# Editing an antibody Fv against a DUF4178 domain

The target is a DUF4178 domain-containing protein from Candidatus Chisholmbacteria.

Target sequence: MYQTIGETISVLGIFRETSFVPKTFHWHNRAYPIEEITSIHEVKDESIKKRRYAVLSNGNLYLLEYNRTTETWILEQIWMEG

Starting Fv, numbered sequentially along each chain: VH: EVKLEESGGGLVQPGGSMKLSCAASGFSFSSYDMDWVRQSPEKGLEWVAEINGPLLSYAIHYAESVKGRFTVSRDDSKSSVYLQMNSLRAEDTGIYYCSGDEFYYWGQGTLVTVSA VL: QVVLTQSPGIMSASPGEKVTITCSASSSVKLMTWFQQKPGTSPKLWIYSTSELRSGVPARFRGSGSGTSYSLTISRMEAEDAATYYCQQQNNKTVTFGGGTKLEIK

Here is the predicted structure of the unmutated complex.
Amino acid sequence: MYQTIGETISVLGIFRETSFVPKTFHWHNRAYPIEEITSIHEVKDESIKKRRYAVLSNGNLYLLEYNRTTETWILEQIWMEG
Amino acid sequence: EVKLEESGGGLVQPGGSMKLSCAASGFSFSSYDMDWVRQSPEKGLEWVAEINGPLLSYAIHYAESVKGRFTVSRDDSKSSVYLQMNSLRAEDTGIYYCSGDEFYYWGQGTLVTVSA
Amino acid sequence: QVVLTQSPGIMSASPGEKVTITCSASSSVKLMTWFQQKPGTSPKLWIYSTSELRSGVPARFRGSGSGTSYSLTISRMEAEDAATYYCQQQNNKTVTFGGGTKLEIK
């Protein structure tokens, strides 16, 4: 089951070759270290290019979305087991 | 509250060995990448080593200046990271910090003095 | 290995002045990180991903740049901004820091 959030977050990471690798995100003043990136999707909303990262942190799946026009990150969804 | 605390520094002669420890609390240590950074008046801030968590397959990297002499390790059950320093040189003198979460968190540092 | 050269090494600014600290990379980098350090304390992450302020950093700070040329700007100097600032980059395997810029209040 998942929950739509839509809140701004801070994402820290590195570039490997030409690809950005998110390594941690901060939400509500808590750090969420990324254990695995399970999928990466390019999304185009009208003329706005966005990139979505499905990531695992502490047993939960998070959908991080980067807006290439505004250069901002949001936590789009949380998916929790159980 | 996240806390990193280095220990194990002190005075050592050139060619000697020393092991530094960094104890972490206040976060889920096992998922974090951890780094060692040192600082001296002569060289400023100098990255020493990293030990990654699962995202980057626990990869370890060293600064060229310490390869073959230093070994970084972690013990997730103790929320600790270590730096084994062998064949120490005068230029290794400095304050050694551990840092985590992409340099978001830093300890207070431990002083290593390598002097004859 | 990427060498980061900061300029100036030392500078002074009066309260209210605009401050610009530069960081030049020996080869192109994708992101720049900045740290603030005051005497007797550890470095603090200040700006990450070139332009993103760490939570709690005053809005008068701005990070910018691309390629080989990056800067940290303070729109109006405050006494509390007196510190040493370091730029940093990281790639797949290595991390390097600039030599630092000591910013003093006049």
């Amino acid at each position: 089951m998942y929950q739509t959030i839509g809140e701004t977050i801070s994402v820290l990471g590195i570039f490997r070759e030409t690809s950005f690798v998110p390594k941690t995100f901060h939400w509500h003043n808590r750090a969420y270290p990324i254990e695995e990136i399970t999928s990466i999707h390019e999304v185009k909303d009208e003329s706005i290019k966005k990139r979505r990262y499905a990531v695992l942190s502490n047993g939960n799946l998070y959908l991080l979305e980067y807006n290439r026009t505004t250069e901002t990150w949001i936590l789009e969804q949380i998916w929790m087991e159980g | 509250e996240v806390k990193l605390e280095e220990s194990g520094g002190g005075l050592v002669q050139p060619g000697g060995s020393m092991k530094l420890s960094c104890a972490a609390s206040g976060f889920s240590f096992s998922s974090y990448d951890m780094d060692w950074v040192r600082q001296s008046p002569e060289k400023g801030l100098e990255w020493v080593a990293e030990i990654n968590g699962p995202l980057l397959s626990y990869a370890i990297h060293y600064a060229e200046s310490v390869k073959g002499r230093f070994t970084v390790s972690r013990d997730d059950s103790k929320s600790s990271v270590y730096l084994q320093m062998n064949s120490l040189r005068a230029e290794d003198t400095g304050i050694y910090y551990c840092s985590g979460d992409e340099f978001y968190y830093w300890g207070q540092g431990t002083l290593v003095t390598v002097s004859a | 290995q990427v060498v980061l050269t900061q300029s100036p090494g030392i500078m002074s600014a009066s309260p209210g002045e605009k401050v610009t600290i530069t960081c030049s990379a020996s080869s192109s980098v994708k992101l720049m990180t900045w740290f603030q350090q005051k005497p007797g304390t550890s470095p603090k992450l200040w700006i990450y991903s070139t332009s993103e302020l760490r939570s709690g950093v005053p809005a008068r700070f701005r990070g910018s740049g691309s390629g080989t040329s990056y800067s940290l700007t303070i729109s109006r100097m405050e006494a509390e901004d007196a510190a040493t600032y370091y730029c940093q980059q990281q790639n797949n395997k290595t991390v390097t820091f600039g030599g630092g810029t000591k910013l003093e209040i006049k």

All structures here are computed, and the binding verdicts drawn from them are predictions rather than measurements.

## 1. Heavy-chain p.Leu55Trp + light-chain p.Asn91Asp

Heavy-chain Leu55, in CDR-H2, rests against target Lys23 and Ile34 through Ile37, its backbone hydrogen-bonded to that of Glu35. Light-chain Asn91, in CDR-L3, has no steady contact. Is this variant better, worse or tied?

Prediction: Far worse. No reliable complex emerges. Tryptophan may be too bulky for the leucine's niche, though the edits cannot be separated here.

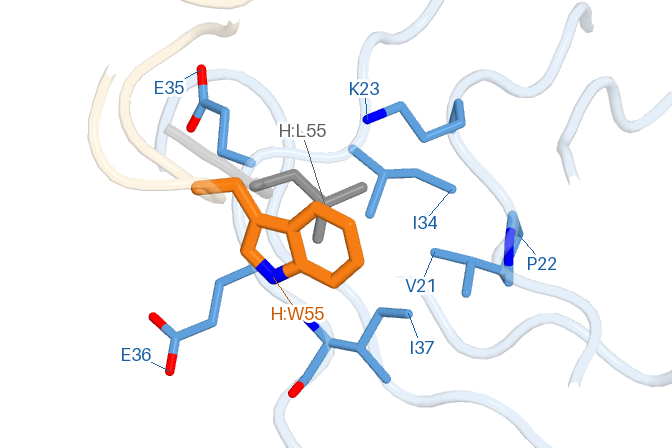
Heavy-chain p.Leu55Trp near target Lys23 and Ile34 through Ile37, with the old side chain gray, the new one orange and the target blue. Here and below, any dashes link polar atoms that lie close in one sampled model; the text goes by what most predictions agree on, which may be fewer bonds.

## 2. Light-chain p.Asn92Asp

Light-chain Asn92, in CDR-L3, makes no lasting contact with the target. Where does the variant land relative to the parent sequence?

Prediction: Above it. Aspartate meets target Arg16 in a salt bridge, probably gaining through added charge at almost unchanged size. The edit carries forward.

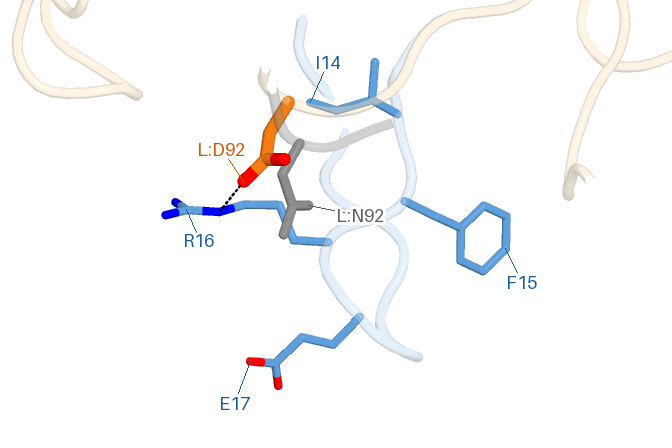
Light-chain p.Asn92Asp near target Phe15, Arg16 and Glu17.

## 3. Heavy-chain p.Asp101Lys + p.Glu102Leu + light-chain p.Glu52Lys

In CDR-H3, heavy-chain Asp101 hydrogen-bonds to target Thr24 and His26, while Glu102 contacts target Leu12 and Thr24 and salt-bridges Lys23. Light-chain Glu52, in CDR-L2, grazes target Glu71. Gain, loss or no change?

Prediction: A large loss. The Fv finds no convincing placement. Lysine cannot accept hydrogen bonds as aspartate does, and extra positive charge near target Lys23 may hurt, but no edit is isolated.

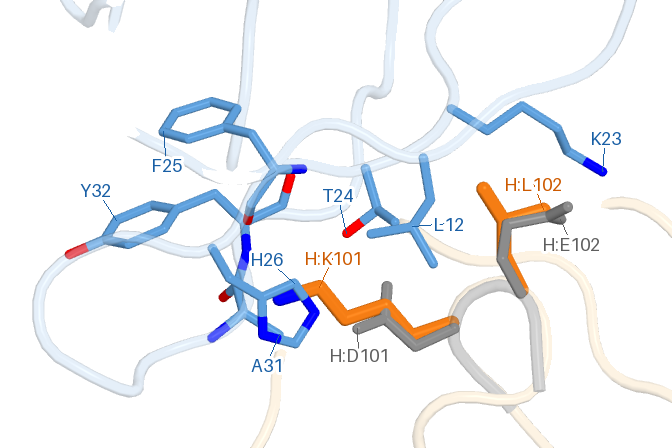
Heavy-chain p.Asp101Lys + p.Glu102Leu, laid onto the parent's pose, near target Lys23, Thr24 and His26.

## 4. Heavy-chain p.Tyr32Phe + light-chain p.Asp92Tyr

Heavy-chain Tyr32, in CDR-H1, lies against target Pro33, and light-chain Asp92 holds the salt bridge to target Arg16. Which way does binding move?

Prediction: Upward. Heavy-chain Phe32 touches target Ala31 as well as Pro33, a nonpolar patch that plausibly suits a ring without a hydroxyl. Light-chain Tyr92 gives up the salt bridge but still leans on target Arg16. Either edit could drive the gain, and both are kept.

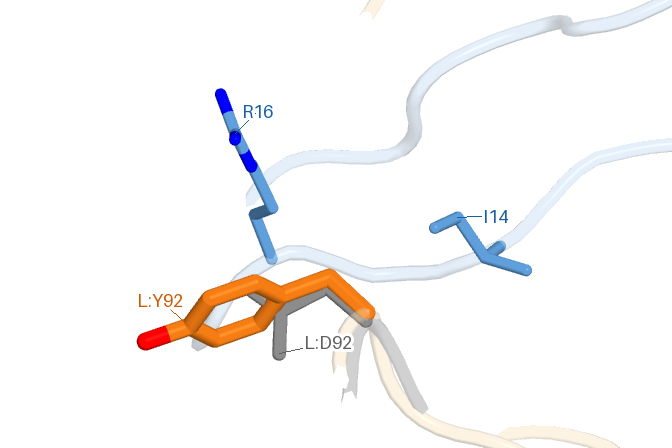
Light-chain p.Asp92Tyr near target Ile14 and Arg16.

## 5. Heavy-chain p.Leu55Ala + light-chain p.Leu31Ala

Heavy-chain Leu55 sits between target Lys23 and the Ile34 to Ile37 stretch. Light-chain Leu31, in CDR-L1, meets target Phe15 and Phe20. Better, worse or a tie?

Prediction: Far worse. The modelled complex becomes too uncertain to read. Trimming both leucines to methyl groups probably strips hydrophobic contact from separate patches, in unknown proportions.

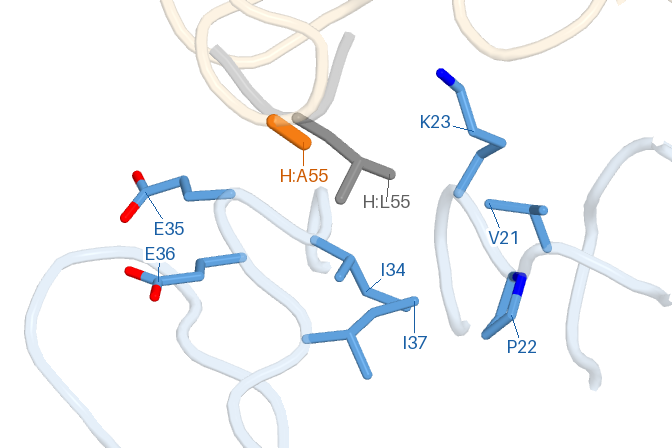
Heavy-chain p.Leu55Ala near target Lys23, Ile34 and Ile37.

## 6. Heavy-chain p.Tyr104Trp + p.Tyr105Trp + light-chain p.Tyr48Phe

Both heavy-chain tyrosines, in CDR-H3, touch target His26. Light-chain Tyr48, in the framework, hydrogen-bonds to target Ser10 and contacts Leu12. Above the parent sequence, below it or on par?

Prediction: Above it. Heavy-chain Trp104 spans target Leu12 and His26, and Trp105 meets target Ala31. Light-chain Phe48 stays against target Ser10 and Leu12 without the hydrogen bond. Broader nonpolar contact seems to outweigh losing that bond and another between heavy-chain Ser28 and target Asn58. The edits go forward as a group.

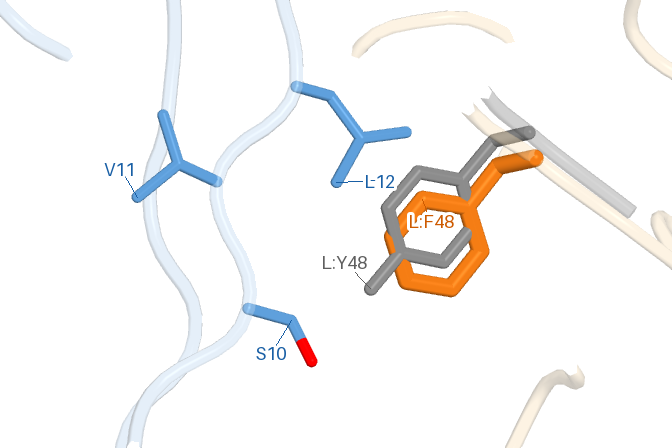
Light-chain p.Tyr48Phe near target Ser10, Val11 and Leu12.

## 7. Heavy-chain p.Leu56Phe

Heavy-chain Leu56, in CDR-H2, only brushes target Ile14, Arg16 and Lys23. Does binding gain, lose or hold?

Prediction: Essentially no change. The ring settles against those residues and target Val21, yet the added contact brings no clear benefit. The leucine stays.

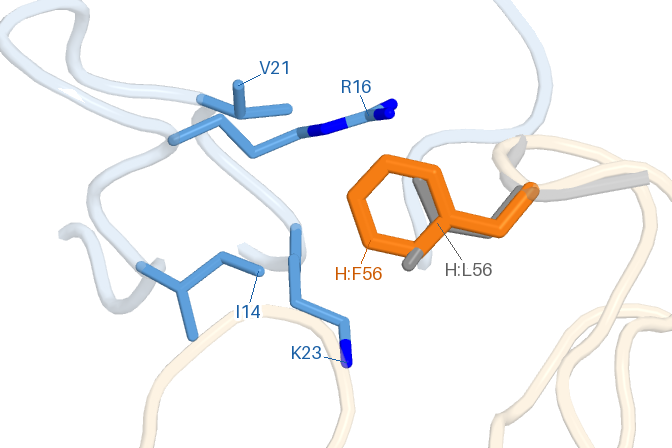
Heavy-chain p.Leu56Phe near target Ile14, Arg16, Val21 and Lys23.

## 8. Light-chain p.Lys30Val + p.Gln90Val

Light-chain Lys30, in CDR-L1, lies against target Phe15, and Gln90, in CDR-L3, against target Ile14. In which direction does binding go?

Prediction: Downward. Each valine keeps the same partner, so the contacts do not explain the drop. A hydrophobic neighbor evidently does not guarantee that valine helps.

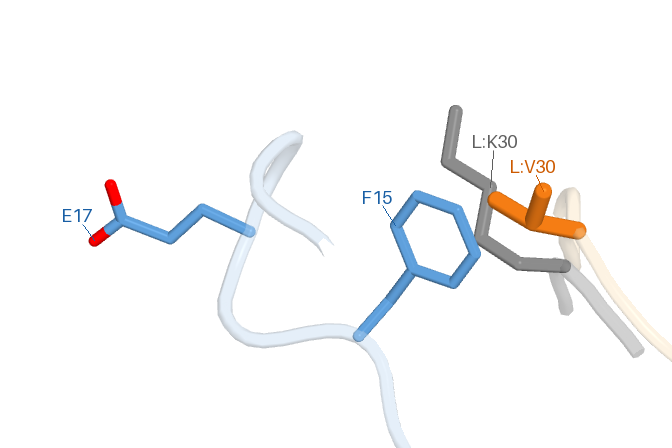
Light-chain p.Lys30Val near target Phe15 and Glu17.

## 9. Heavy-chain p.Leu55Ser

Heavy-chain Leu55 has its side chain among target Lys23, Ile34, Glu36 and Ile37 and its backbone bonded to Glu35. Which tag fits: better, worse or tie?

Prediction: Far worse. Serine retains only contact with target Glu35, without the backbone bond. Heavy-chain Pro54 also loses target Glu35, and Phe32 replaces Glu102 against target Thr24. This lone edit suggests that leucine's nonpolar bulk seats the loop, holding its backbone in place to bond.

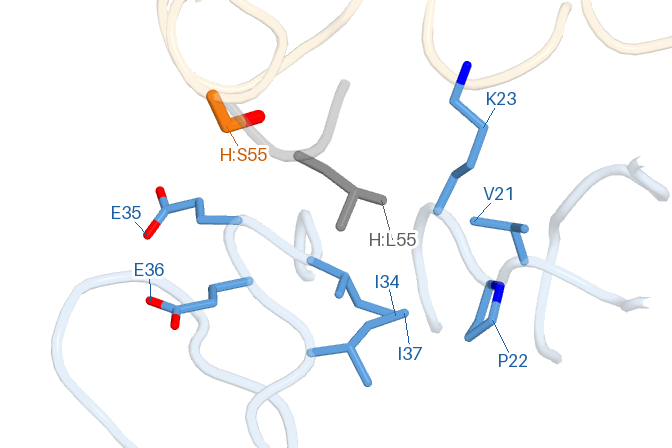
Heavy-chain p.Leu55Ser near target Lys23 and Ile34 through Ile37.

## 10. Heavy-chain p.Pro54Tyr + p.Leu55Phe + p.Glu102Tyr

Heavy-chain Pro54 touches target Glu35, beside Leu55 and its backbone bond, while Glu102 salt-bridges target Lys23. Where does this variant stand against the parent sequence?

Prediction: Far below it. Heavy-chain Tyr54 has no stable partner, Phe55 touches only target Glu35, and Tyr102 only target Lys23. The backbone bond disappears, as do heavy-chain Ser31's hold on target Glu35 and Asp33's salt bridge to target Lys23. The rings together probably disturb the fit, so hydrophobicity seems insufficient without the matching shape.

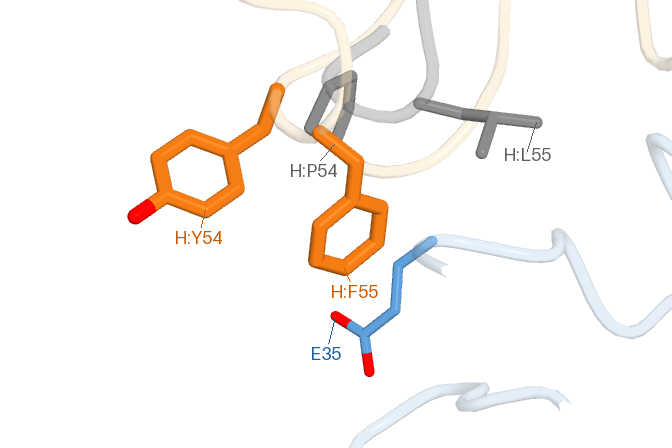
Heavy-chain p.Pro54Tyr + p.Leu55Phe near target Glu35, with the old binder laid onto the new pose.

## 11. Heavy-chain p.Ser31Asp + p.Pro54Ala

Heavy-chain Ser31, in CDR-H1, contacts target Pro33 and hydrogen-bonds to Glu35, which heavy-chain Pro54 also touches. A gain, a loss or neither?

Prediction: A loss. Heavy-chain Asp31 puts negative charge beside target Glu35, Ala54 scarcely reaches that residue, and Leu55 loses its backbone bond. Repulsion, a loop loosened without proline, or both could be responsible.

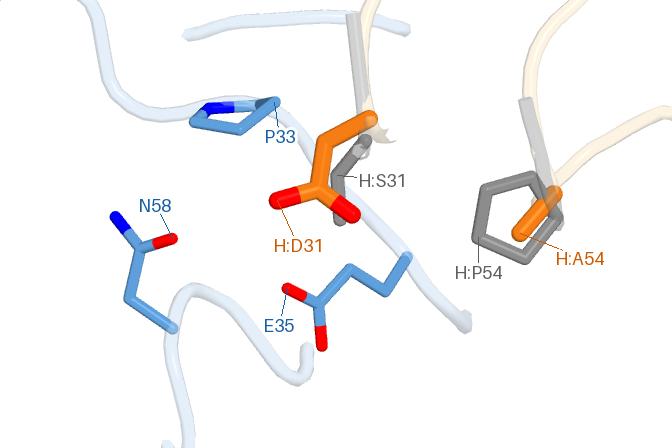
Heavy-chain p.Ser31Asp + p.Pro54Ala near target Pro33, Glu35 and Asn58.

## 12. Heavy-chain p.Asp33Asn + p.Leu55Gln + light-chain p.Tyr92Phe

Heavy-chain Asp33, in CDR-H1, salt-bridges target Lys23, and Leu55 fills the niche alongside. Light-chain Tyr92 leans on target Arg16. Does binding rise, fall or stay flat?

Prediction: It falls. Heavy-chain Gln55 keeps target Ile34 and the Glu35 backbone bond and adds a hydrogen bond to Pro22's backbone, but loses Lys23, Glu36 and Ile37. Heavy-chain Asn33 only skims target Lys23, while light-chain Phe92 still meets target Arg16. The missing salt bridge and reduced packing are both plausible causes.

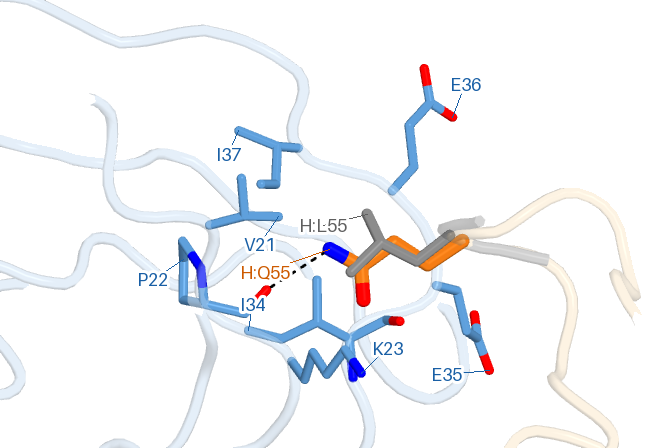
Heavy-chain p.Leu55Gln near target Pro22, Ile34 and Glu35.

## 13. Light-chain p.Lys30Asn + p.Tyr92Trp

Light-chain Lys30 contacts target Phe15, and Tyr92 contacts target Arg16. Is the result better, worse or a tie?

Prediction: A tie. Both replacements keep those partners, suggesting that neither the lysine's charge nor the exact ring is essential. The parent sequence stands.

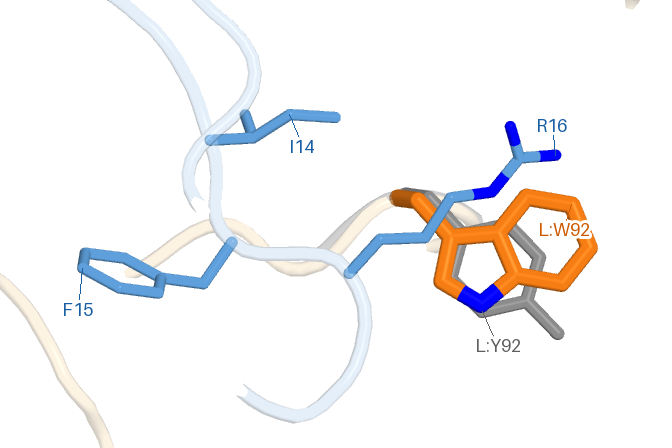
Light-chain p.Tyr92Trp near target Ile14, Phe15 and Arg16.

## 14. Light-chain p.Asn91Asp + p.Tyr92Asp

Light-chain Asn91 now grazes target Ile14 and Phe15, next to Tyr92 on target Arg16. Where does this pair land relative to the parent sequence?

Prediction: On par, and it is not adopted. Light-chain Asp91 remains peripheral, while Asp92 restores the salt bridge to target Arg16, which apparently accepts either an acid or a ring. Tolerance of Asp91 here points toward heavy-chain Trp55 as the trouble in variant 1.

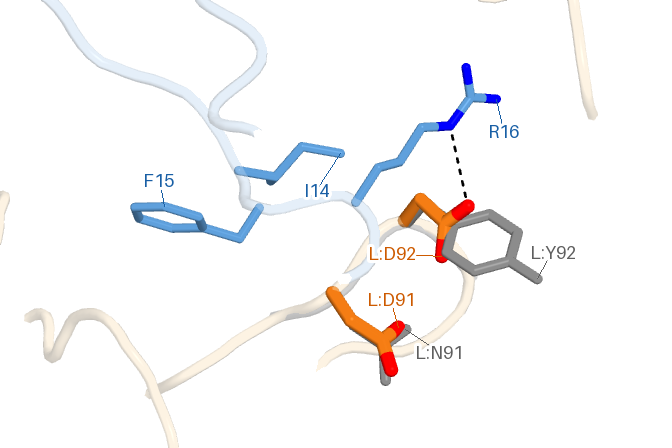
Light-chain p.Asn91Asp + p.Tyr92Asp near target Ile14, Phe15 and Arg16.

## 15. Heavy-chain p.Glu102Leu

Heavy-chain Glu102 touches target Leu12 and Thr24 and forms a salt bridge with Lys23. Gain, loss or no change?

Prediction: No real change, so glutamate stays. Leucine contacts target Leu12, Gly13 and Lys23, perhaps repaying the lost salt bridge with nonpolar packing. Suspicion for variant 3 shifts toward its lysines, especially the one replacing heavy-chain Asp101, although the parent sequence differed then.

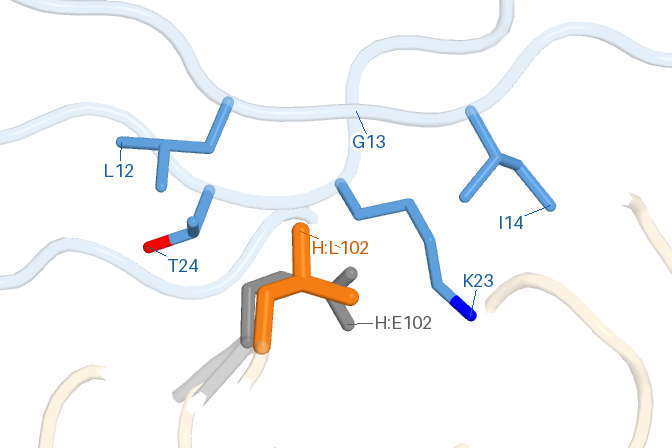
Heavy-chain p.Glu102Leu near target Leu12, Gly13, Lys23 and Thr24.

## 16. Heavy-chain p.Trp104Glu + light-chain p.Tyr92Ile

Heavy-chain Trp104 covers target Leu12 and His26, and light-chain Tyr92 rests on target Arg16. Which way does binding shift?

Prediction: Sharply downward. Heavy-chain Glu104 loses target Leu12 and hardly reaches His26, whereas light-chain Ile92 keeps target Arg16 and adds Ile14. Swapping a broad ring for a charge beside the target's leucine is the likelier cause, though it is not tested alone.

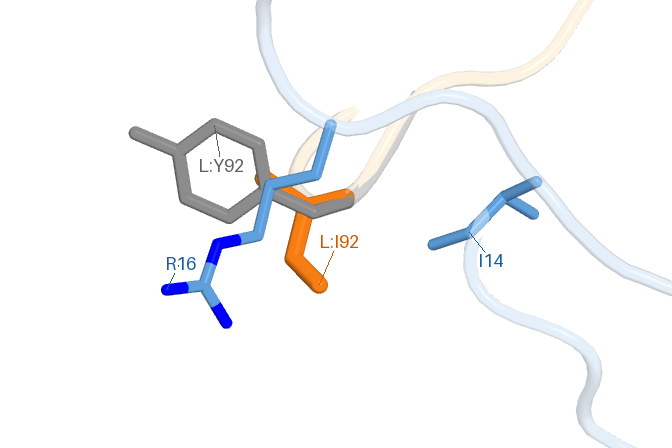
Light-chain p.Tyr92Ile near target Ile14 and Arg16.

## 17. Heavy-chain p.Asn52Ser + p.Pro54Thr + light-chain p.Ser49Arg

Heavy-chain Asn52, in CDR-H2, skims target Lys23, and Pro54 contacts target Glu35. Light-chain Ser49, in CDR-L2, brushes target Val11. Better, worse or tied?

Prediction: Worse. Heavy-chain Ser52 has no steady contact and Thr54 only grazes target Glu35. Light-chain Arg49 makes glancing contact with target Val11, Tyr66, Glu71 and Trp73. Light-chain Glu52 gains a hydrogen bond to target Ser10, but heavy-chain Leu55 loses target Ile37 and its backbone bond. As in variant 11, proline may be needed to shape the loop.

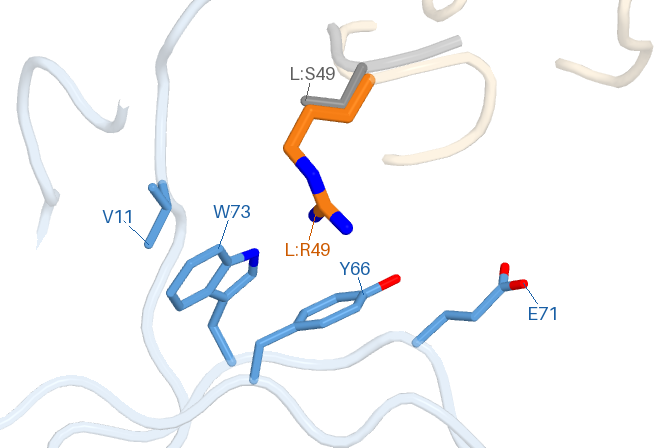
Light-chain p.Ser49Arg near target Val11, Tyr66, Glu71 and Trp73.

## 18. Light-chain p.Leu31Ile

In the current parent sequence, light-chain Leu31 touches target Phe15. Does the variant finish above, below or level?

Prediction: Level. Isoleucine contacts target Phe15 and Phe20, probably serving much like leucine because size and hydrophobicity are conserved. The edit is not kept.

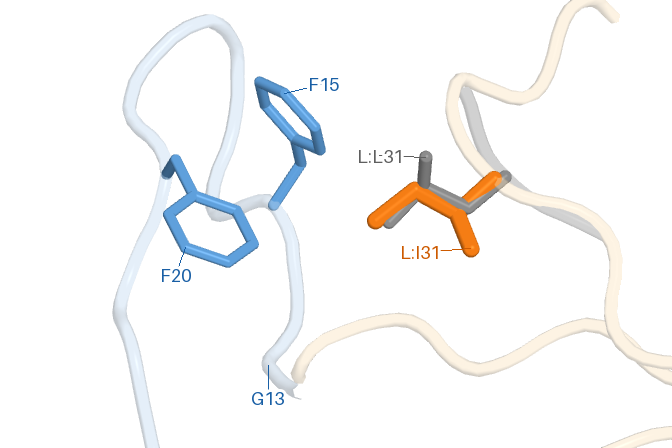
Light-chain p.Leu31Ile near target Gly13, Phe15 and Phe20.

## What this target wants from a binder

The best design is variant 6, carrying heavy-chain p.Tyr32Phe + p.Tyr104Trp + p.Tyr105Trp and light-chain p.Tyr48Phe + p.Asn92Tyr. It is predicted to bind far better than the start, with a confidently modelled interface.

Final sequence: VH: EVKLEESGGGLVQPGGSMKLSCAASGFSFSSFDMDWVRQSPEKGLEWVAEINGPLLSYAIHYAESVKGRFTVSRDDSKSSVYLQMNSLRAEDTGIYYCSGDEFWWWGQGTLVTVSA VL: QVVLTQSPGIMSASPGEKVTITCSASSSVKLMTWFQQKPGTSPKLWIFSTSELRSGVPARFRGSGSGTSYSLTISRMEAEDAATYYCQQQNYKTVTFGGGTKLEIK

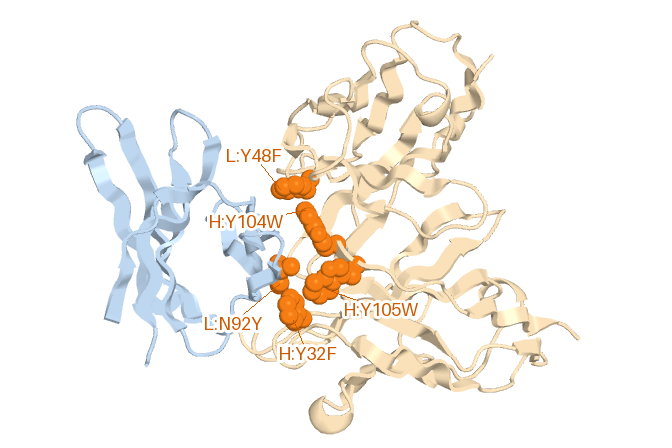
The final complex, with the target pale blue, the binder pale orange and side chains that differ from the start as orange spheres.

The predictions favor leucine at heavy-chain 55, seated against target Lys23 and Ile34 through Ile37 and backbone-bonded to Glu35. Every variant replacing it fares worse, though only serine is tested alone. They also favor keeping heavy-chain Pro54 and Ser31 beside target Glu35, Asp33 facing target Lys23, and Asp101 bonded to target Thr24 and His26.

Around this core, the favored design sets aromatic rings at heavy-chain 32, 104 and 105 and light-chain 48 against target Pro33, Ala31, His26 and Leu12. Light-chain 92 can meet target Arg16 with an acid or a ring, heavy-chain 102 accepts glutamate or leucine, and light-chain 31 takes leucine or isoleucine against target Phe15.

Judging largely from combined edits, the predictions discourage acids at heavy-chain 31 or 104, lysine at heavy-chain 101, paired valines at light-chain 30 and 90, and any change that unseats the CDR-H2 backbone from target Glu35.